Tuning a minibinder against a DUF3775 protein

The target is a DUF3775 domain-containing protein from Caenispirillum salinarum.

Target sequence: MRTPLDDGDDGRETPDLVTPLATYAFLIARARHLDAAEQSSEADMELGPLETPREAGVERDATRDELREALDDLTDDQKAEVLAVVWLGRDDYDASSWDDALADAASGRTRRATAYLMETPGLGDLMAEGLASLGVPEEDLEDVE

Starting binder: AFLRFKRVLRAFLRNPLSPELFRRLNEARRRFLRARRGPRTAAERRVERQYRRADREYWRNAP

Structure prediction before any mutation:
């Protein structure tokens, strides 16, 4: 059995990320919460109106605004990094191609990154999976609480 | 939901810088991901590769 750890000096478990792990944790939690709220809203429409709370729409909108603001607050380098992490989670790139993913993310217009990321299906899960492929397992994100 | 995702992707590929079609593409993909079950088929893997390539092209070139 072969250990996946690379010892070429090596022993680096995580590349130097410009976005703090706490920021990733916040982004992931908000994106997952928003996905769940939007999925529930679609089910309500298909099943007819029951006791759909009007406050649920307000909370969903607030979560969307929180996510948008957090993404807008990222620096250009942080936006490109988050995008590359998402592409790793989506299997557009693997961890050995991290530099290529960063370069590709930086080639677009970073002021449009928020809108692009907000449209990304499964954004939260993709960020978590991308970080895991870089050696940051989801349990490390939970520790920042 | 897979057939609709394929159809919308095909429409997007005809106008691949349209923000409206990009939004529709990602909505269709979201529904496909929510509905699909089991291991990915070869057809699904092929369409998803096309999607990923088109998605990155949109990032690079959309105004």
């Amino acid at each position: 059995m072969r250990t996946p750890l690379d010892d070429g000096d090596d022993g680096r478990e995580t590349p130097d990320l410009v976005t703090p792990l706490a920021t990733y944790a916040f982004l992931i939690a908000r994106a997952r919460h928003l996905d769940a709220a939007e999925q529930s809203s679609e089910a309500d429409m298909e099943l007819g109106p029951l006791e759909t709370p009007r406050e649920a729409g307000v909370e969903r909108d607030a979560t969307r605004d929180e996510l948008r603001e957090a993404l807008d607050d990222l620096t250009d380098d942080q936006k490109a990094e988050v995008l590359a992490v998402v592409w790793l989670g989506r299997d557009d790139y693997d961890a050995s191609s991290w530099d290529d993913a960063l370069a590709d993310a930086a080639s677009g217009r970073t002021r449009r990154a928020t809108a692009y990321l907000m449209e990304t299906p499964g954004l939260g899960d993709l960020m978590a999976e991308g970080l895991a492929s870089l050696g940051v397992p989801e349990e490390d994100l939970e520790d920042v609480e | 939901a897979f057939l609709r995702f394929k159809r919308v992707l095909r429409a997007f590929l005809r106008n691949p810088l349209s923000p409206e079609l990009f939004r529709r593409l990602n909505e269709a993909r979201r529904r496909f991901l929510r509905a699909r079950r089991g291991p990915r088929t070869a057809a699904e893997r092929r369409v998803e590769r096309q999607y990923r390539r088109a998605d990155r092209e949109y990032w690079r070139n959309a105004p």

Every structure and outcome here is a computed prediction, not an experimental measurement.

Could you tell me whether aspartate in place of the binder's Arg31 improves affinity? No, predicted affinity holds steady. Arg31, in the second helix, has no consistent contact with the target. Aspartate puts a negative charge near the target's Glu42, and the binder's Arg30 loses its hydrogen bond to the backbone of target Glu119. Neither appears to cost much, and the starting design remains the current lead.

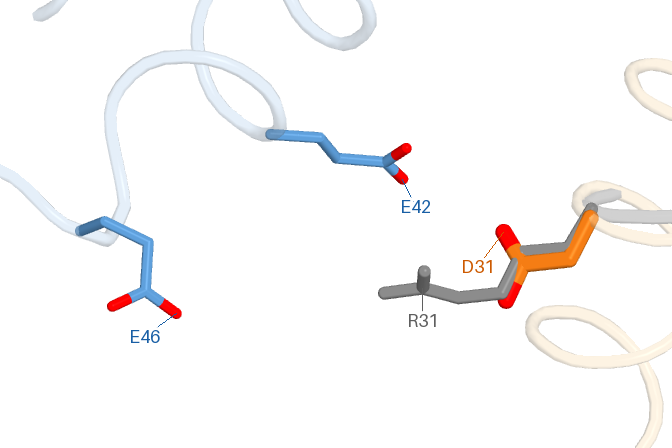
Aspartate in place of binder Arg31 near Glu42 and Glu46, with the old side chain in gray, the new one in orange and target residues in blue. These views use one predicted model apiece and draw its polar contacts as dashes; only those that persist from model to model count as bonds in the text.

Is tyrosine in place of the binder's Phe22 a neutral change? No, it is predicted to be beneficial. Both rings sit in the second helix and rest against the target's Tyr116 and Glu119. The added hydroxyl may suit a partly polar surface, but the contacts are unchanged and don't explain the gain. This candidate becomes the current lead, and Tyr22 carries forward.

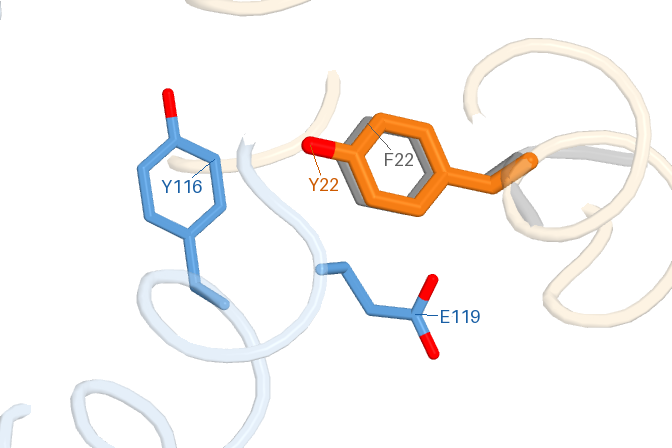
Tyrosine in place of binder Phe22, with target Tyr116 and Glu119.

Would leucine in place of the binder's Arg60 be a gain or a loss? A predicted loss. Arg60, near the end of the third helix, forms a salt bridge with the target's Asp104. Leucine only grazes target Asp104 and Ser107, and the binder's Arg56 loses its own bridge to Asp104 too. An uncharged side chain may be a poorer neighbor for that acid in this design. The current lead keeps Arg60.

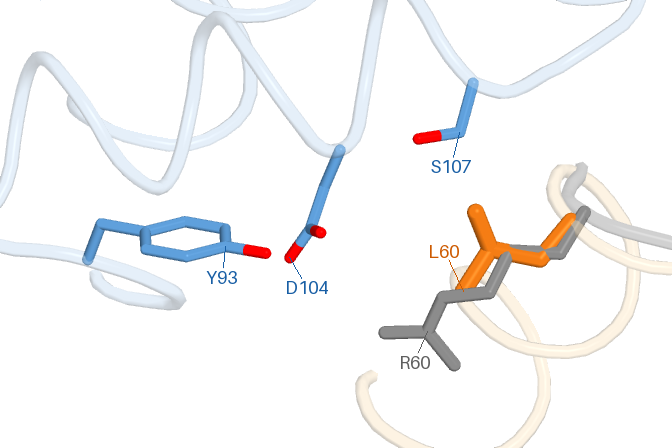
Leucine in place of binder Arg60, with target Tyr93, Asp104 and Ser107.

Is the candidate with lysine in place of binder Arg60 better, worse or the same as the current lead? About the same, by prediction. Lysine just brushes the target's Ser107 and Arg109, and both salt bridges to target Asp104 vanish again. Their loss alone therefore can't explain the leucine result. Perhaps a positive charge nearby is enough here, even without direct pairing. The current lead stays.

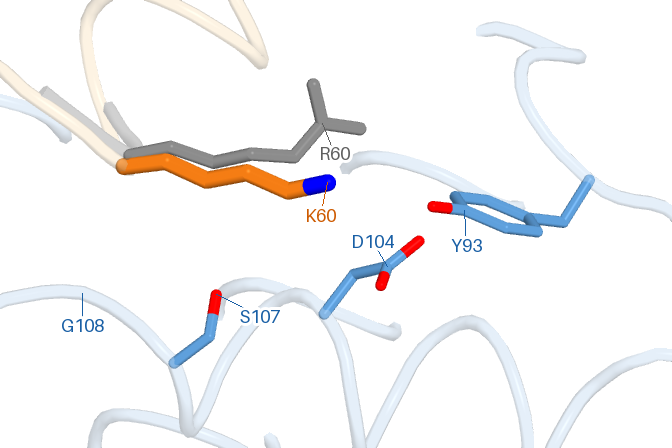
Lysine in place of binder Arg60, with target Tyr93, Asp104, Ser107 and Gly108.

Would you keep or drop glutamine in place of the binder's Arg56? Drop it; predicted binding suffers badly. From the third helix, Arg56 lies against the target's Trp87, Asp92 and Tyr93 and forms salt bridges with Asp92 and Asp104, despite the like charge of target Arg90 nearby. Glutamine retains the Trp87 contact and hydrogen-bonds to Asp92, but loses Tyr93 and both bridges. The binder's Arg60 also lets go of Asp104. Arginine's length and charge seem well matched to this mix of aromatic rings and acids.

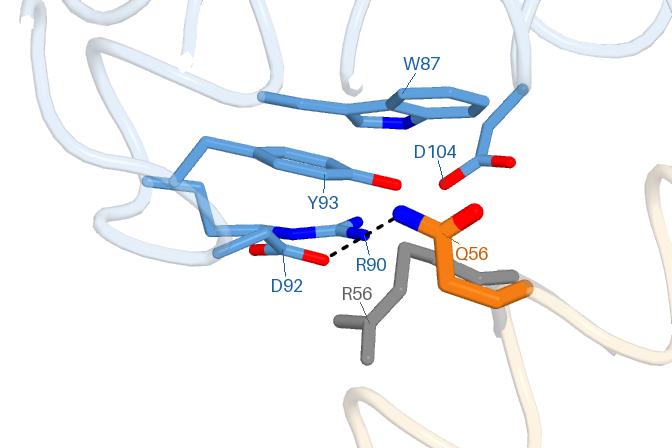
Glutamine in place of binder Arg56, with target Trp87, Arg90, Asp92, Tyr93 and Asp104.

Should isoleucine in place of binder Arg56, together with alanine in place of binder Pro63, be avoided? Yes, predicted binding drops steeply. Isoleucine still touches the target's Trp87, Asp92 and Tyr93 but cannot form salt bridges, and a new one from binder Arg52 to Asp92 doesn't rescue the candidate. At the binder's tail, alanine keeps proline's backbone hydrogen bond to target Arg112. The glutamine result makes position 56 the likelier cause, though this pair doesn't isolate it.

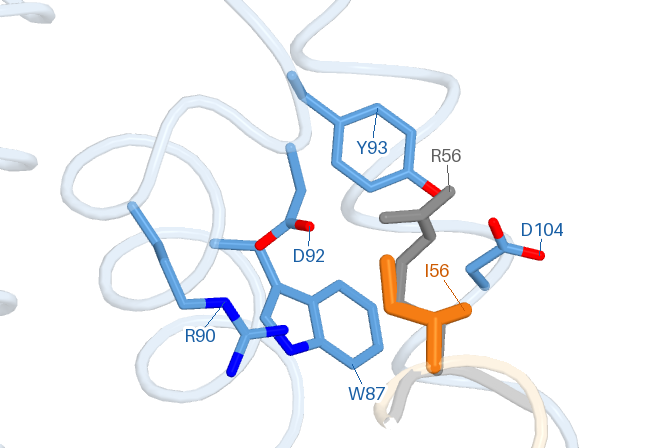
Isoleucine in place of binder Arg56, with target Trp87, Arg90, Asp92, Tyr93 and Asp104.

Does isoleucine in place of the binder's Trp59 improve affinity? No, predicted affinity falls sharply. This third-helix tryptophan nestles among the target's Leu83, Trp87, Ala105, Gly108, Arg109, Arg112, Ala113 and Tyr116, and hydrogen-bonds to the backbone of Asp104 and Ala105. With isoleucine, the binder has no reliable placement on the target. A smaller, branched side chain probably can't fill the space of the broad indole ring, and it has no hydrogen-bond donor. Trp59 stays.

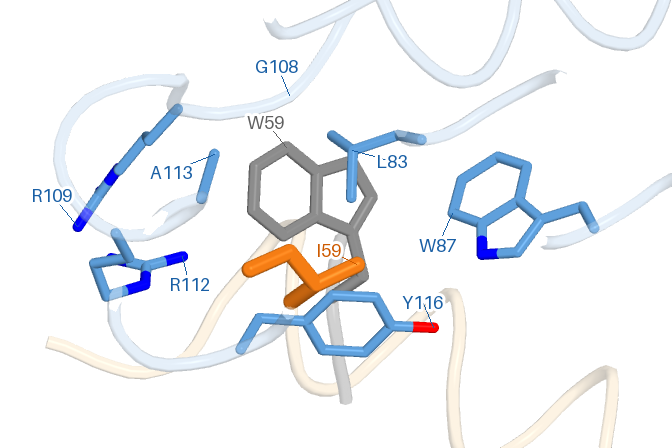
Isoleucine in place of binder Trp59, with target Leu83, Trp87, Gly108, Arg109, Arg112, Ala113 and Tyr116.

Is glutamine in place of the binder's Asn26 neutral as far as binding goes? Yes, it is predicted to be neutral. Asn26, in the second helix, leans on the target's Pro121, and glutamine does likewise. The site seems to have room for an extra methylene with the same uncharged amide. The current lead is unchanged.

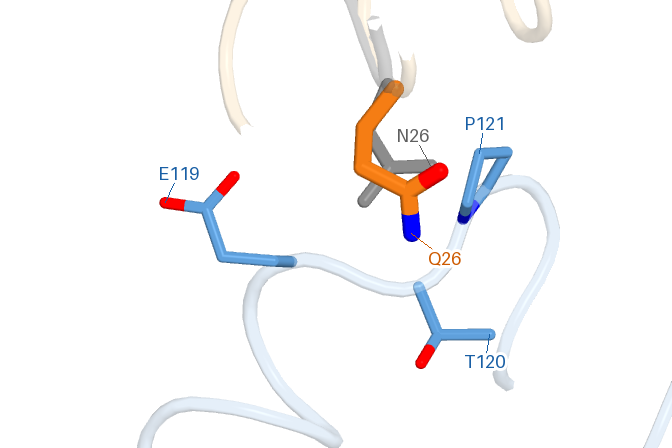
Glutamine in place of binder Asn26, with target Glu119, Thr120 and Pro121.

Would tyrosine in place of binder Arg30, along with serine in place of binder Arg34, be a gain or a loss? A large predicted loss. In the current lead, Arg30 hydrogen-bonds to the backbone of target Met118 and Glu119 and lies against Pro121. Arg34, a turn further along the second helix, touches target Gln39 and forms a salt bridge with Glu42. The candidate has no dependable bound arrangement. Removing two positive charges beside an acidic surface is a plausible cause, but the blame can't be divided, and both arginines stay.

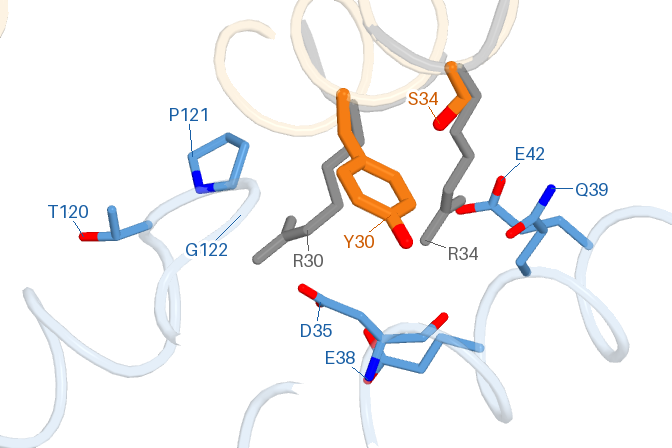
Tyrosine and serine in place of binder Arg30 and Arg34, laid onto the earlier design's pose, with target residues including Gln39, Glu42 and Pro121.

How does the candidate with glutamate in place of binder Arg49 and serine in place of binder Asp55 compare with the current lead? It is predicted to bind better. Both positions are in the third helix, and 49 has no lasting target contact before or after. Asp55 has a salt bridge to the target's Arg90 and a hydrogen bond to Tyr116. Serine hydrogen-bonds to both and adds a backbone hydrogen bond to Tyr116. The binder's Tyr58 now meets Tyr116 too, and binder Arg56 is no longer close to Arg90's like charge.

A small polar side chain may let the helix settle more snugly, although the substitutions arrive together and neither can take the credit alone. This becomes the current lead, carrying Tyr22, Glu49 and Ser55.

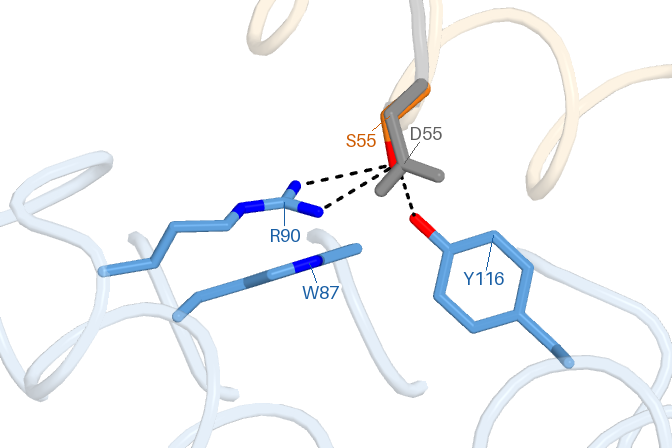
Serine in place of binder Asp55, with target Trp87, Arg90 and Tyr116.

Would you keep a candidate with alanine in place of binder Pro19 and proline in place of binder Ala42? Drop it; modelled binding is far weaker. Neither original residue, in the second and third helices respectively, makes regular contact with the target. Ala19 stays clear as well, but the binder adopts a different pose, with Pro42 against the target's Trp87 and Asp104. Proline restricts the backbone, so moving one out of a helix and another in may alter the binder's shape. Which substitution matters is unresolved.

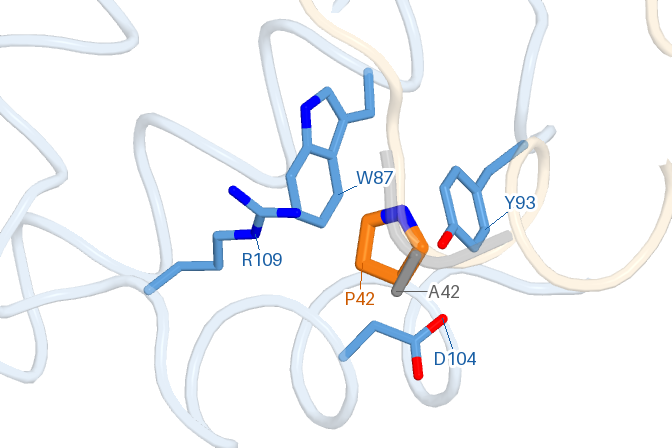
Proline in place of binder Ala42, with the old binder laid onto the new pose and target Trp87, Tyr93, Asp104 and Arg109.

Should aspartate in place of the binder's Asn26 be avoided? Yes, predicted binding falls a long way. In the current lead, Asn26 touches the target's Glu119 and Pro121; with aspartate, no convincing complex emerges. The two side chains are nearly the same size, so repulsion from Glu119 is a reasonable inference, consistent with uncharged glutamine being tolerated.

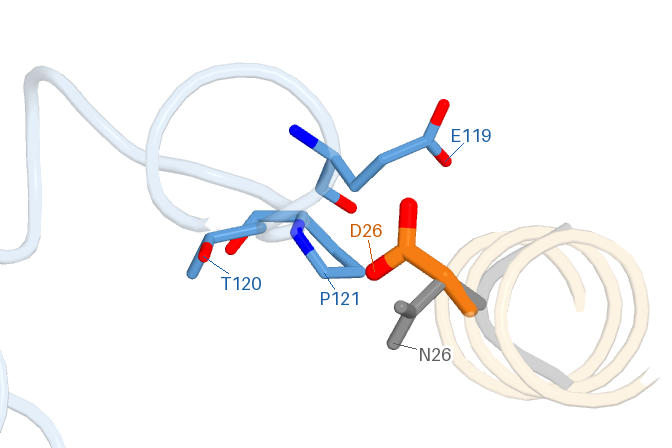
Aspartate in place of binder Asn26, laid onto the earlier design's pose, with target Glu119, Thr120 and Pro121.

Can you tell me whether alanine in place of binder Arg7, plus leucine in place of binder Arg60, improves affinity? No, computed affinity is steady. Position 7, in the first helix, has no regular target contact either way. Leucine gives up the salt bridge with target Asp104 but now rests against that residue. The same leucine was a predicted loss earlier, and the difference could come from Ala7 or from the Glu49 and Ser55 acquired since. A charge at 60 appears dispensable in some settings. The current lead keeps both arginines.

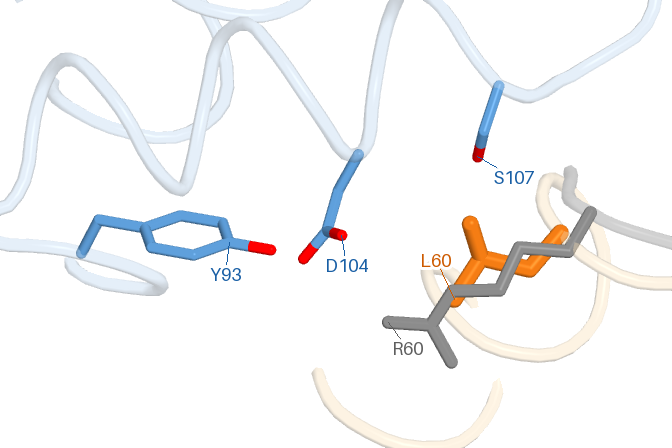
Leucine in place of binder Arg60, with target Tyr93, Asp104 and Ser107.

Is lysine in place of binder Leu33, combined with methionine in place of binder Ser55, a neutral change? No, it is predicted to be strongly detrimental. Leu33, in the second helix, only skims the target's Pro121, whereas lysine forms a salt bridge with target Asp91 as the pose shifts. Methionine loses serine's hydrogen bonds to target Arg90 and Tyr116, making only glancing contact with Arg90 and Asp92.

The binder's Tyr22 picks up hydrogen bonds to Arg90 and Tyr116 and a contact with target Glu119. However, binder Arg23, Arg29 and Tyr51 come away from target Glu119, Pro121 and Arg90, respectively. Methionine may be too bulky, or lysine may draw the binder out of position. The new bonds don't compensate, and the current lead stands.

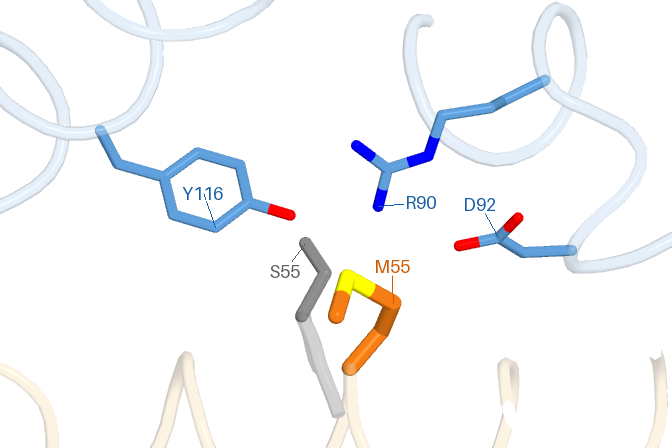
Methionine in place of binder Ser55, with target Arg90, Asp92 and Tyr116.

Would glutamine in place of the binder's Arg30 be a gain or a loss? A heavy loss, in the prediction. Arg30 hydrogen-bonds to the backbone of target Glu119 and lies against Pro121, while the glutamine candidate finds no well-defined position on the target. This time the substitution stands alone. Since the Asp31 candidate lost that hydrogen bond without a predicted penalty, arginine's reach and charge probably matter beyond the one bond. Arg30 stays.

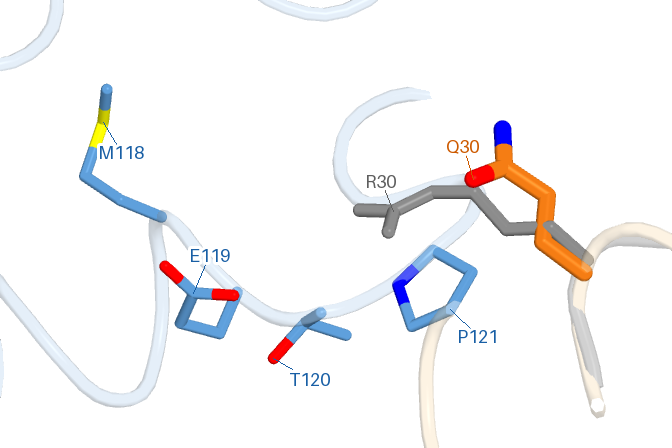
Glutamine in place of binder Arg30, with target Met118, Glu119, Thr120 and Pro121.

Is a candidate with methionine in place of binder Arg30 and glutamate in place of binder Arg56 better, worse or the same? Much worse, by prediction. The modelled complex is too uncertain to read contacts from. Methionine can't donate Arg30's hydrogen bond to the target's Glu119 backbone. Glutamate would put an acid where Arg56 pairs with target Asp92, beside Trp87 and Tyr93. Both positions have proved sensitive on their own, so either substitution could be responsible. Neither carries forward.

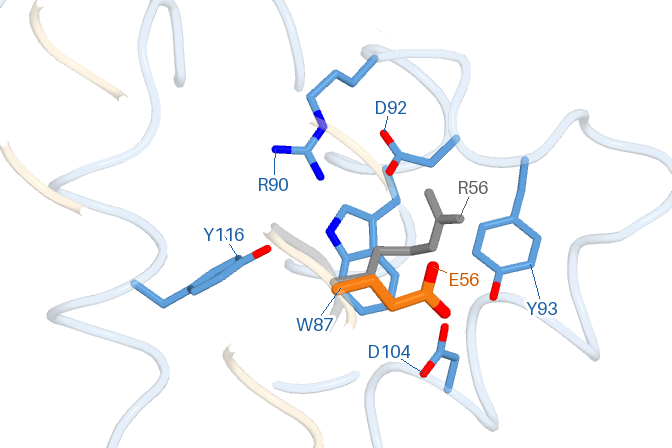
Glutamate in place of binder Arg56, laid onto the earlier design's pose, with target Trp87, Arg90, Asp92, Tyr93, Asp104 and Tyr116.

Would you keep or drop arginine in place of the binder's Asn26? Drop it; predicted binding suffers greatly. Asparagine's contacts with target Glu119 and Pro121 give way to a complex with no trustworthy geometry. A positive charge might seem a good partner for Glu119, but arginine may be too large here, or repel the binder's neighboring arginines. Together with the glutamine and aspartate results, this suggests a preference for a modest, uncharged amide.

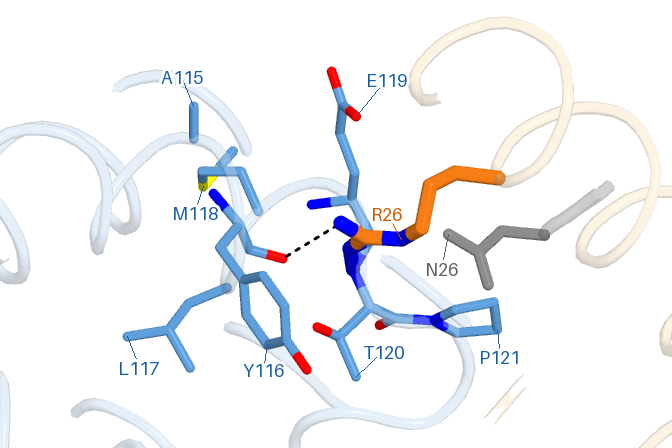
Arginine in place of binder Asn26, with the target stretch from Ala115 to Pro121.

The best design overall has tyrosine in place of Phe22, glutamate in place of Arg49 and serine in place of Asp55. It is predicted to bind far better than the starting binder, with a confidently modelled interface.

Final binder: AFLRFKRVLRAFLRNPLSPELYRRLNEARRRFLRARRGPRTAAERRVEEQYRRASREYWRNAP

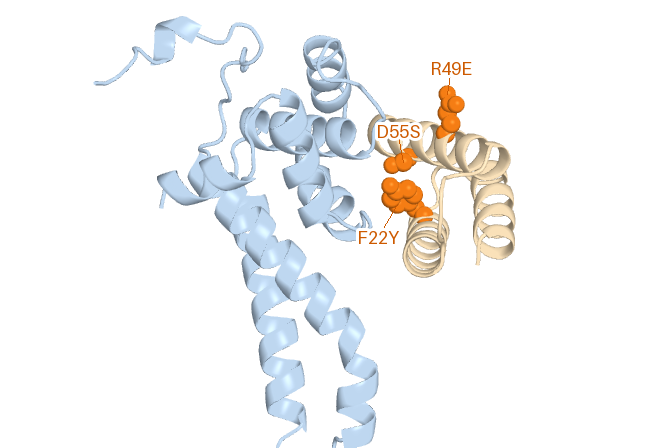
The whole final complex, with the target in pale blue, the binder in pale orange and side chains that differ from the start as orange spheres.

For this target, the predictions favor an interface carried by the binder's second and third helices. The third needs tryptophan at 59, among the target's Leu83, Trp87 and Tyr116, and arginine at 56, reaching past target Trp87 and Tyr93 to Asp92. Small, polar serine at 55, adopted alongside Glu49, suits target Arg90 and Tyr116. Position 60 is more forgiving, though leucine's effect depends on the background.

In the second helix, they favor tyrosine at 22 against target Tyr116, an uncharged amide at 26 and arginine at 30, the latter two beside target Glu119 and Pro121. They argue against shrinking binder Trp59, replacing Arg30 or Arg56, or putting either charge at 26. Methionine at 55 and the relocated proline also warrant caution, though each was tried only with a second substitution.